# Shaping a minibinder for a Faecalibacterium deacetylase

The target is O-acetyl-ADP-ribose deacetylase from Faecalibacterium, possibly just one domain of it.

Target sequence: MPFLMIRNDITKVAADAIVNPANRNLLQGSGTSRAIYQAAGEQELTASCEAIGRCDLGRAVCTPAFGLPVKYIFHAVCPAWHGGGFGEAEQLAGAYHSALELAAEYHCESVAFPLLSSGNYG

Starting binder, 68 residues: MSERTERIAREFAAALERLADIMLEILARRGRPLHIDIVEPPEDDDEAAVYLAERHRRAVERLRRRLR

The two are predicted to dock like this:
């Protein structure tokens, strides 16, 4: 199974789904999250996330992608990184796991992930 | 800062190894192929960002070999 690491804007990649680095309240964040919301349609995505409500750390939930060129957005909730000694790797792996389970459930042939835990965690 | 950057790279590599295990389990249960892209933001001139991108590329290549 190919894993590729590509340098691109995640809102422009071709895939069946992309992953949004989400928070537990499923509210628009900064950086990658802001870009995803802006590209998808802030009003539509916000309403869809509000309907879901919350998602626990290490889990993911699915919404439509609205204006993005993909079928789904998987909102994966990842831990804030505090030096690696507080279970962050396990929670990060859980977020990956939950998103991949969604990919299987929604019959995706491809999924694009941002670098989870790389942006606002330092 | 270099220590923080190196720690991030190590933890990412560890997470990718766990991702490979999870992916093999999912594929074994469902039998459908899945393509995964790990997307990094456009390159900038920050030496730490360049180092992290290189470390991430190496980790991804190791995973590709493991999953063949």
């Amino acid at each position: 199974m190919p894993f590729l690491m590509i340098r691109n804007d995640i809102t422009k990649v071709a895939a069946d789904a992309i992953v949004n680095p989400a928070n537990r309240n499923l509210l628009q964040g900064s950086g990658t999250s802001r870009a995803i919301y802006q590209a998808a349609g802030e009003q539509e995505l916000t309403a869809s996330c509000e309907a879901i409500g919350r998602c626990d750390l290490g889990r993911a939930v699915c919404t439509p992608a609205f204006g993005l060129p993909v079928k789904y957005i998987f909102h994966a909730v990842c831990p804030a990184w505090h030096g690696g000694g507080f279970g962050e790797a396990e929670q990060l792996a859980g977020a990956y796991h939950s998103a991949l389970e969604l990919a299987a459930e929604y019959h995706c042939e491809s999924v694009a992930f941002p670098l989870l835990s790389s942006g606002n965690y330092g | 800062m270099s220590e923080r950057t190196e720690r991030i790279a190590r933890e990412f590599a560890a997470a990718l190894e766990r991702l490979a295990d999870i992916m093999l389990e999912i594929l074994a249960r469902r039998g459908r192929p899945l393509h995964i892209d790990i997307v990094e933001p456009p390159e900038d001139d920050d030496e730490a960002a360049v180092y992290l991108a290189e470390r991430h590329r190496r980790a991804v290549e190791r995973l590709r070999r493991r999953l063949r």

The site includes two target strands, around Phe3 and Phe113, and a helix bearing Tyr96 and Leu100. The binder's single strand pairs with both target strands, while its two helices pack alongside. Nothing here has been made or assayed: structures and outcomes are all computed.

## 1. Position 4

What happens with glutamate in place of the binder's Arg4, a first-helix residue that grazes target Tyr121 and Gly122?

Prediction: Affinity stays about level, and the start remains the running best. Glutamate only brushes target Gly83, so charge probably matters little here.

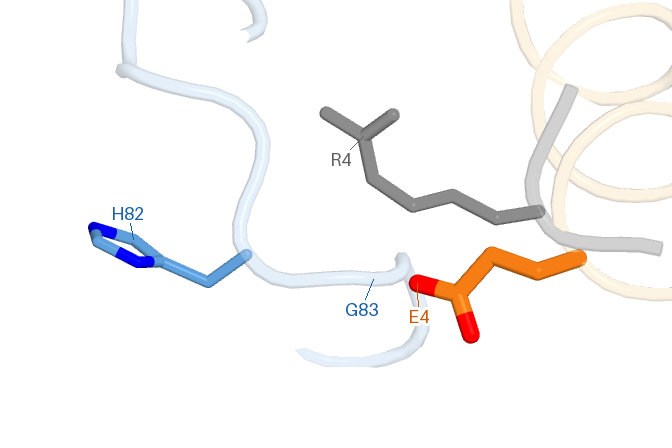
Glutamate (orange) in place of Arg4 (gray, overlaid on the new pose), with target His82 and Gly83 (blue). These views use one predicted model apiece and draw its polar contacts as dashes; the text follows the consensus of the predictions, so the two can differ.

## 2. Positions 26 and 42

The binder's Ile26 rests on target Leu100, and its loop residue Pro42 skims target Arg7 and Asn8. What about threonine in place of Ile26 and glutamine in place of Pro42?

Prediction: Predicted affinity hardly moves, and neither is kept. Threonine loses Leu100 and glutamine stays peripheral, suggesting that Ile26's contact is dispensable.

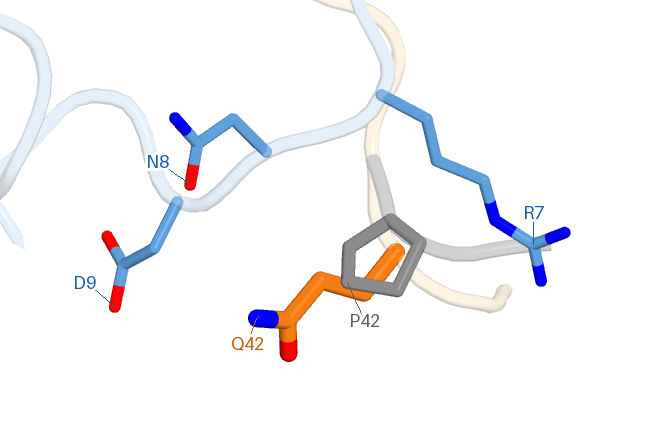
Glutamine in place of Pro42, with target Arg7, Asn8 and Asp9.

## 3. Position 19

Does valine in place of the binder's Leu19, which meets target Phe3 and Tyr96, make a difference?

Prediction: Essentially none, so leucine stays. The shorter valine keeps Tyr96 and trades Phe3 for Leu92 and Ala93, perhaps exchanging comparable nonpolar contacts.

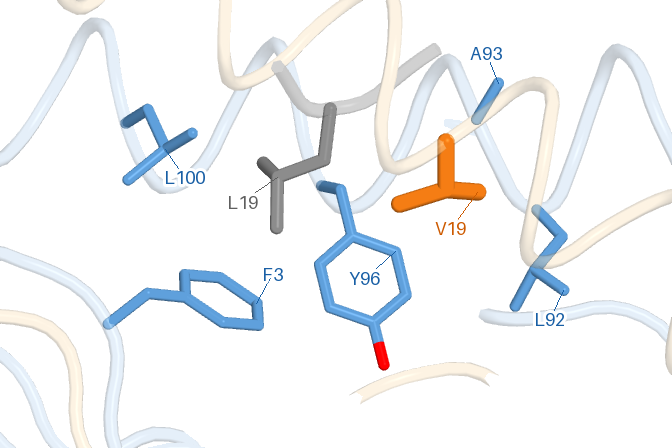
Valine in place of Leu19, with target Phe3, Leu92, Ala93 and Tyr96.

## 4. Positions 15 and 53

Binder Ala15 lies against target Leu92; Ala53, in the second helix, grazes target Met5. What follows from glycine in place of Ala15 and valine in place of Ala53?

Prediction: Predicted affinity holds steady, and the start stands. Glycine gives up Leu92, while valine only brushes Met5 and Leu115. Small effects may cancel.

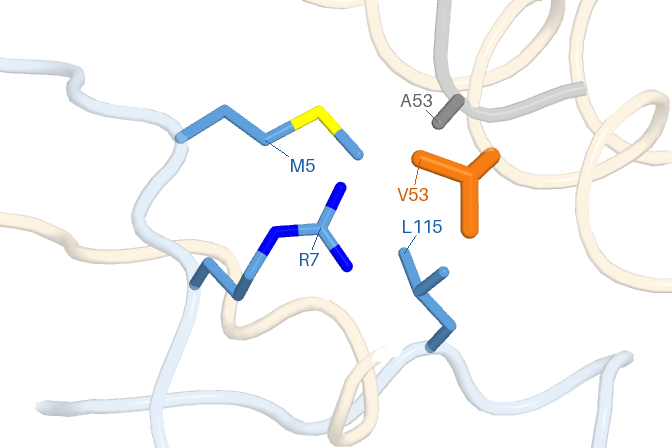
Valine in place of Ala53, with target Met5, Arg7 and Leu115.

## 5. Positions 12 and 16

In the binder's first helix, Phe12 contacts target Leu115, while Leu16 has no stable partner. How does glutamine in place of Phe12 fare alongside phenylalanine in place of Leu16?

Prediction: Predicted affinity rises, making this the running best. Gln12 meets target Trp81 and hydrogen-bonds to the Ser117 backbone; Phe16 reaches Tyr96. Either the polar bond or the aromatic packing could be responsible.

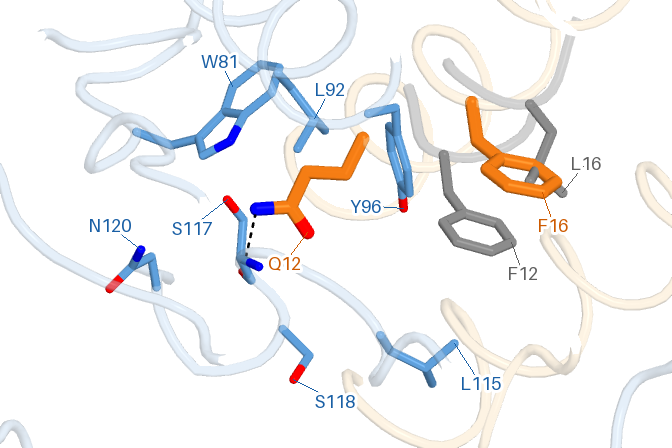
Glutamine in place of Phe12 and phenylalanine in place of Leu16, with target Trp81, Tyr96, Leu115 and Ser117.

## 6. Position 34

Just before the binder's strand, Leu34 touches target Ala103, Glu109 and Ser110. Does isoleucine in place of Leu34 matter?

Prediction: Yes, predicted affinity rises, and isoleucine is carried forward. It swaps Glu109 for Ala104, so its branching may better fit this alanine-lined end of the target helix.

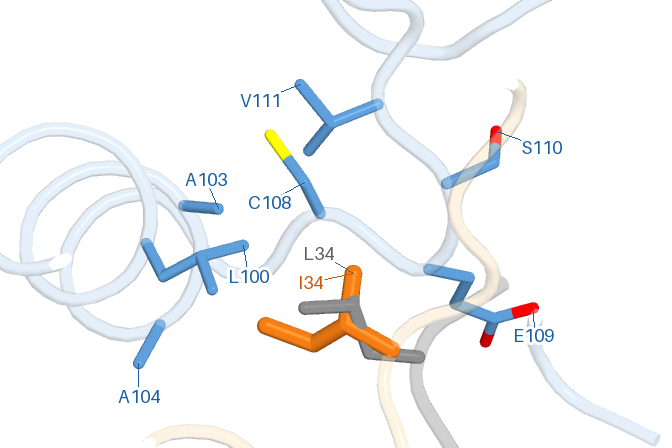
Isoleucine in place of Leu34, with target Ala103, Ala104, Glu109 and Ser110.

## 7. Positions 44 and 64

Binder loop residue Asp44 skims target Arg7. Arg64, in the second helix, contacts target Met1 and Phe3 and hydrogen-bonds to Phe3's backbone. What of leucine in place of Asp44 with tyrosine in place of Arg64?

Prediction: Predicted affinity falls, and both are dropped. Tyrosine preserves those contacts and adds Leu4, while leucine finds no steady partner. An exposed greasy side chain might cost something, but the contacts leave the cause open.

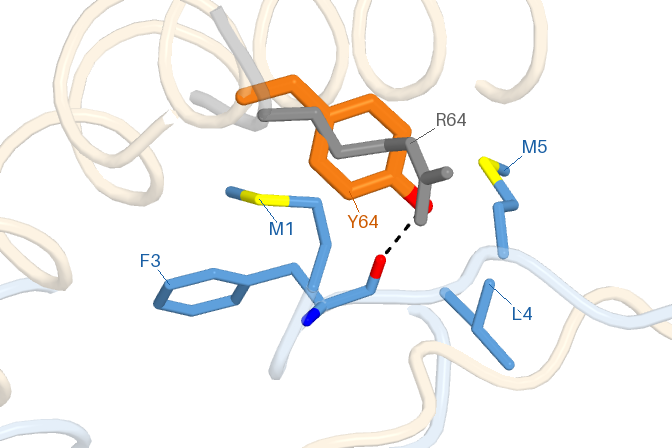
Tyrosine in place of Arg64, with target Met1, Phe3 and Leu4.

## 8. Positions 11, 12 and 63

Binder Glu11 grazes target Trp81 and Gly84; Gln12 contacts Trp81, Leu92 and Ser117; Leu63 covers Phe3. What happens with asparagine in place of Glu11, glutamate in place of Gln12 and asparagine in place of Leu63?

Prediction: A steep fall in predicted affinity leaves the running best unchanged. The complex cannot be modelled with confidence, so new contacts are unknown. Burying a charge at 12 or losing nonpolar cover on Phe3 are plausible, unproven causes.

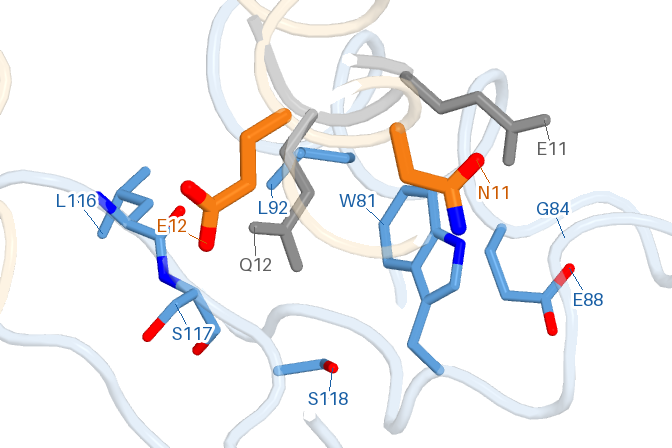
Glutamate in place of Gln12 and asparagine in place of Glu11, overlaid on the earlier pose, with target Trp81, Leu92 and Ser117.

## 9. Positions 37 and 41

Asp37, in the binder's strand, lies against target Ile6 and Ala112 and pairs with the Val111 and Phe113 backbones. Pro41 skims target Arg7 and Asn8. How about threonine in place of Asp37 and histidine in place of Pro41?

Prediction: Predicted affinity rises, and both join the running best. Threonine keeps the same contacts; histidine only brushes Asn8. An uncharged, strand-favoring residue probably suits these nonpolar neighbors, though its contribution is not isolated.

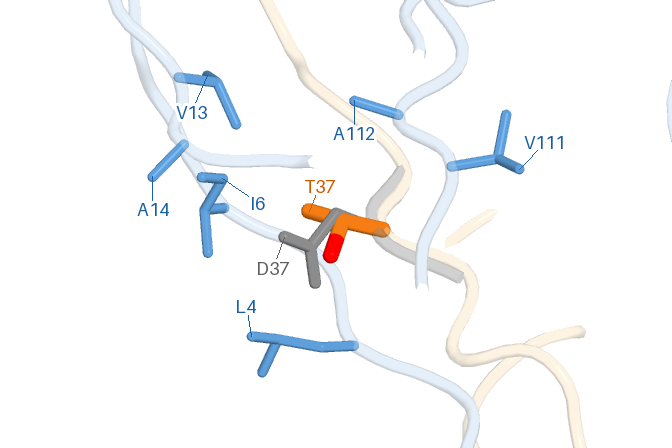
Threonine in place of Asp37, with target Ile6, Val111 and Ala112.

## 10. Positions 26, 52 and 64

Binder Ile26 touches target Leu100, Leu52 touches Leu115 and Ser118, and Arg64 meets Met1 and bonds to Phe3's backbone. What comes of glutamine in place of Ile26, isoleucine in place of Leu52 and tryptophan in place of Arg64?

Prediction: Predicted affinity falls sharply, and none is retained. Glutamine hydrogen-bonds to Leu100's backbone and tryptophan keeps the Phe3 bond, but Ile52 loses its partners and binder Val60 leaves Phe3. Lost packing may explain it; a ring at 64 is again a suspect.

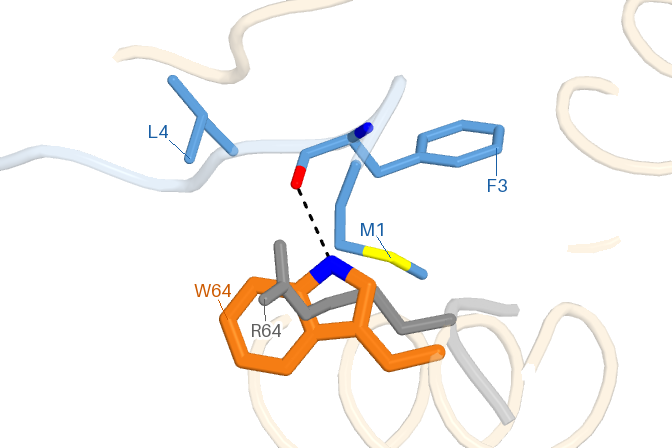
Tryptophan in place of Arg64, with target Met1, Phe3 and Leu4.

## 11. Positions 14, 26 and 56

Binder Ala14 lacks a steady partner, Ile26 meets target Leu100, and His56 meets Met5 and Leu115. What about phenylalanine in place of Ala14, leucine in place of Ile26 and serine in place of His56?

Prediction: All three enter the running best as predicted affinity rises. Phe14 covers target Ala89, Glu90 and Ala93, Leu26 adds Ala104, and Ser56 retains both partners. Broader packing along the target helix may outweigh Gln12's lost bond to Ser117, but credit cannot be divided.

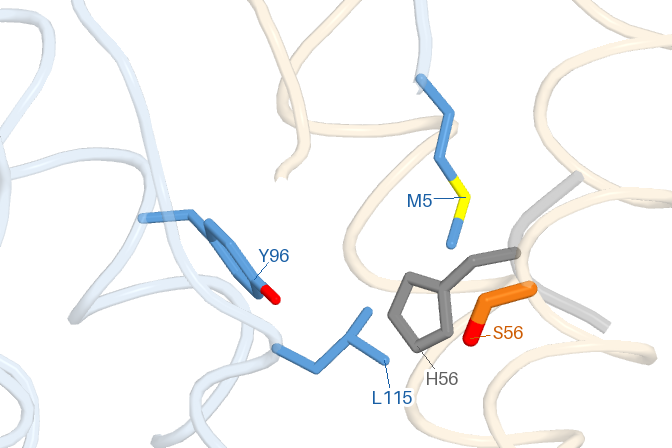
Serine in place of His56, with target Met5, Tyr96 and Leu115.

## 12. Position 40

Glu40 ends the binder's strand, touching target Met5 and forming a salt bridge with target Arg7. What does leucine in place of Glu40 do?

Prediction: Predicted affinity falls heavily, so glutamate stays. Leucine preserves the backbone pairing and adds Leu115, but cannot offset the arginine's charge, which is the likely cost.

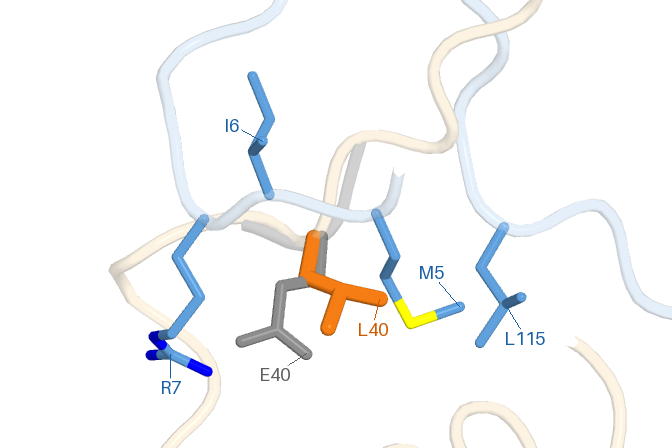
Leucine in place of Glu40, with target Met5, Arg7 and Leu115.

## 13. Position 60

Binder Val60 sits over target Phe3, Leu4 and Met5. How does methionine in place of Val60 compare?

Prediction: Predicted affinity falls, and valine remains. Methionine touches the same residues, so its partners do not explain the loss; a longer side chain may fit less neatly.

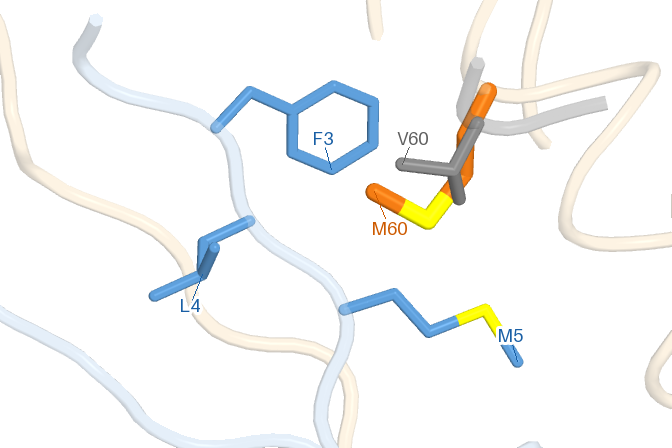
Methionine in place of Val60, with target Phe3, Leu4 and Met5.

## 14. Position 56

Binder Ser56 faces nonpolar target Met5 and Leu115. What happens with leucine in place of Ser56?

Prediction: The fall in predicted affinity is large, and serine is kept. Leucine has the same partners, but elsewhere binder Leu19 loses Phe3 and Leu26 loses Ala104. Since histidine was accommodated earlier, leucine's branched shape may matter more than size alone.

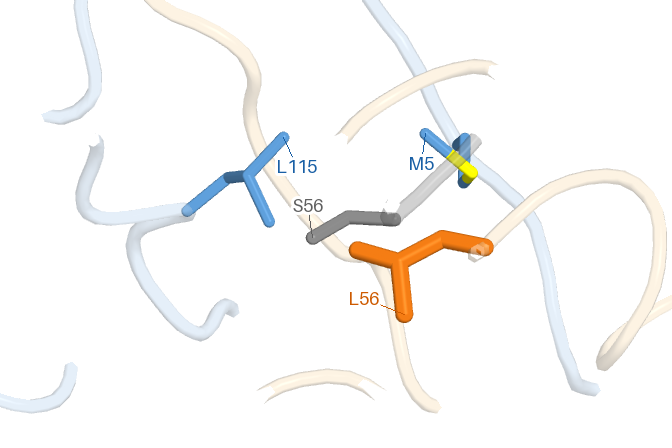
Leucine in place of Ser56, with target Met5 and Leu115.

## 15. Position 35

His35 opens the binder's strand, contacting target Pro2 and Ser110 and pairing with the Glu109 and Val111 backbones. What about tryptophan in place of His35?

Prediction: Predicted affinity falls, leaving histidine in the running best. Tryptophan adds Leu4, yet binder Leu26 loses Ala104 and Arg32 loses Glu109. The larger ring may unsettle its neighbors.

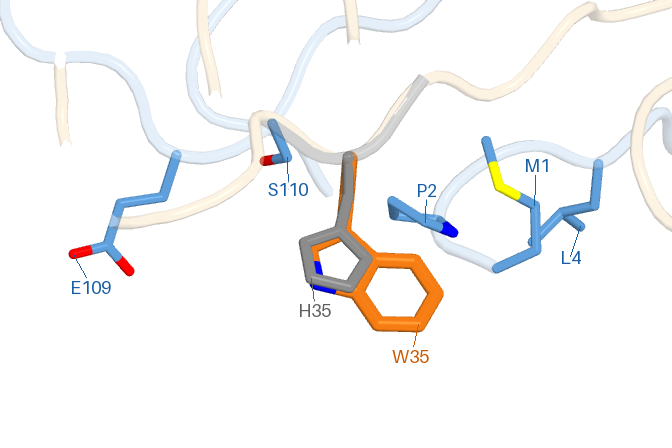
Tryptophan in place of His35, with target Pro2, Leu4, Glu109 and Ser110.

## 16. Position 22

In the binder's first helix, Ile22 rests on target His97 and Leu100. What follows from arginine in place of Ile22?

Prediction: Predicted affinity rises, and arginine is adopted. It keeps both contacts and forms a salt bridge with target Glu101. Its long stem and charged tip probably suit this boundary between nonpolar and acidic surface.

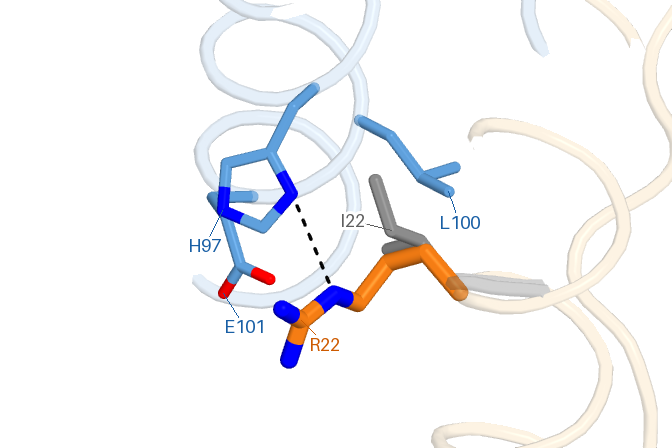
Arginine in place of Ile22, with target His97, Leu100 and Glu101.

## What this target wants

Variant 16 is the overall best, with a confidently modelled interface and predicted affinity far above the start. It carries Gln12, Phe14, Phe16, Arg22, Leu26, Ile34, Thr37, His41 and Ser56.

Final sequence: MSERTERIAREQAFAFERLADRMLELLARRGRPIHITIVEHPEDDDEAAVYLAERSRRAVERLRRRLR

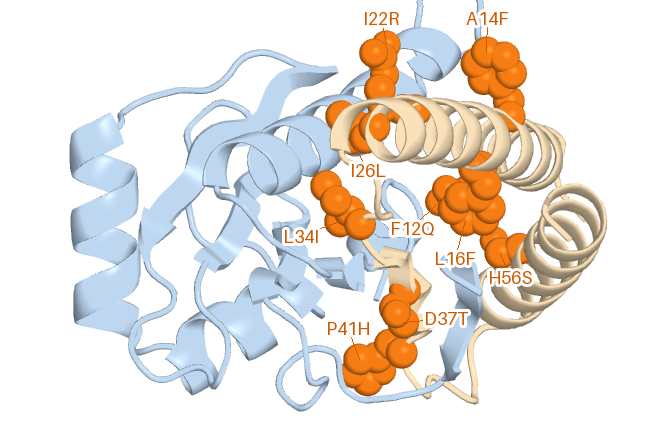
The final complex, with the target pale blue, the binder pale orange and substituted side chains as orange spheres.

The predictions favor a binder strand at positions 35 to 40 that pairs with both target strands, with nonpolar Ile36, Ile38 and Val39 packing against them. Around it, binder Phe16, Leu19, Val60 and Leu63 cover target Phe3. Single substitutions support isoleucine at 34, compact valine at 60, serine over leucine at 56 and histidine over tryptophan at 35.

At the edges, the predictions favor complementary charge: arginine at 22 for target Glu101 and glutamate at 40 beside target Arg7, although the latter salt bridge is absent from the final model. Glutamine at 12, phenylalanine at 14 and 16, leucine at 26 and threonine at 37 have support only in combination.

The predictions argue against removing the acid at 40, against assuming that bigger nonpolar side chains fit better at 35, 56 or 60, and, more tentatively, against aromatic rings at 64.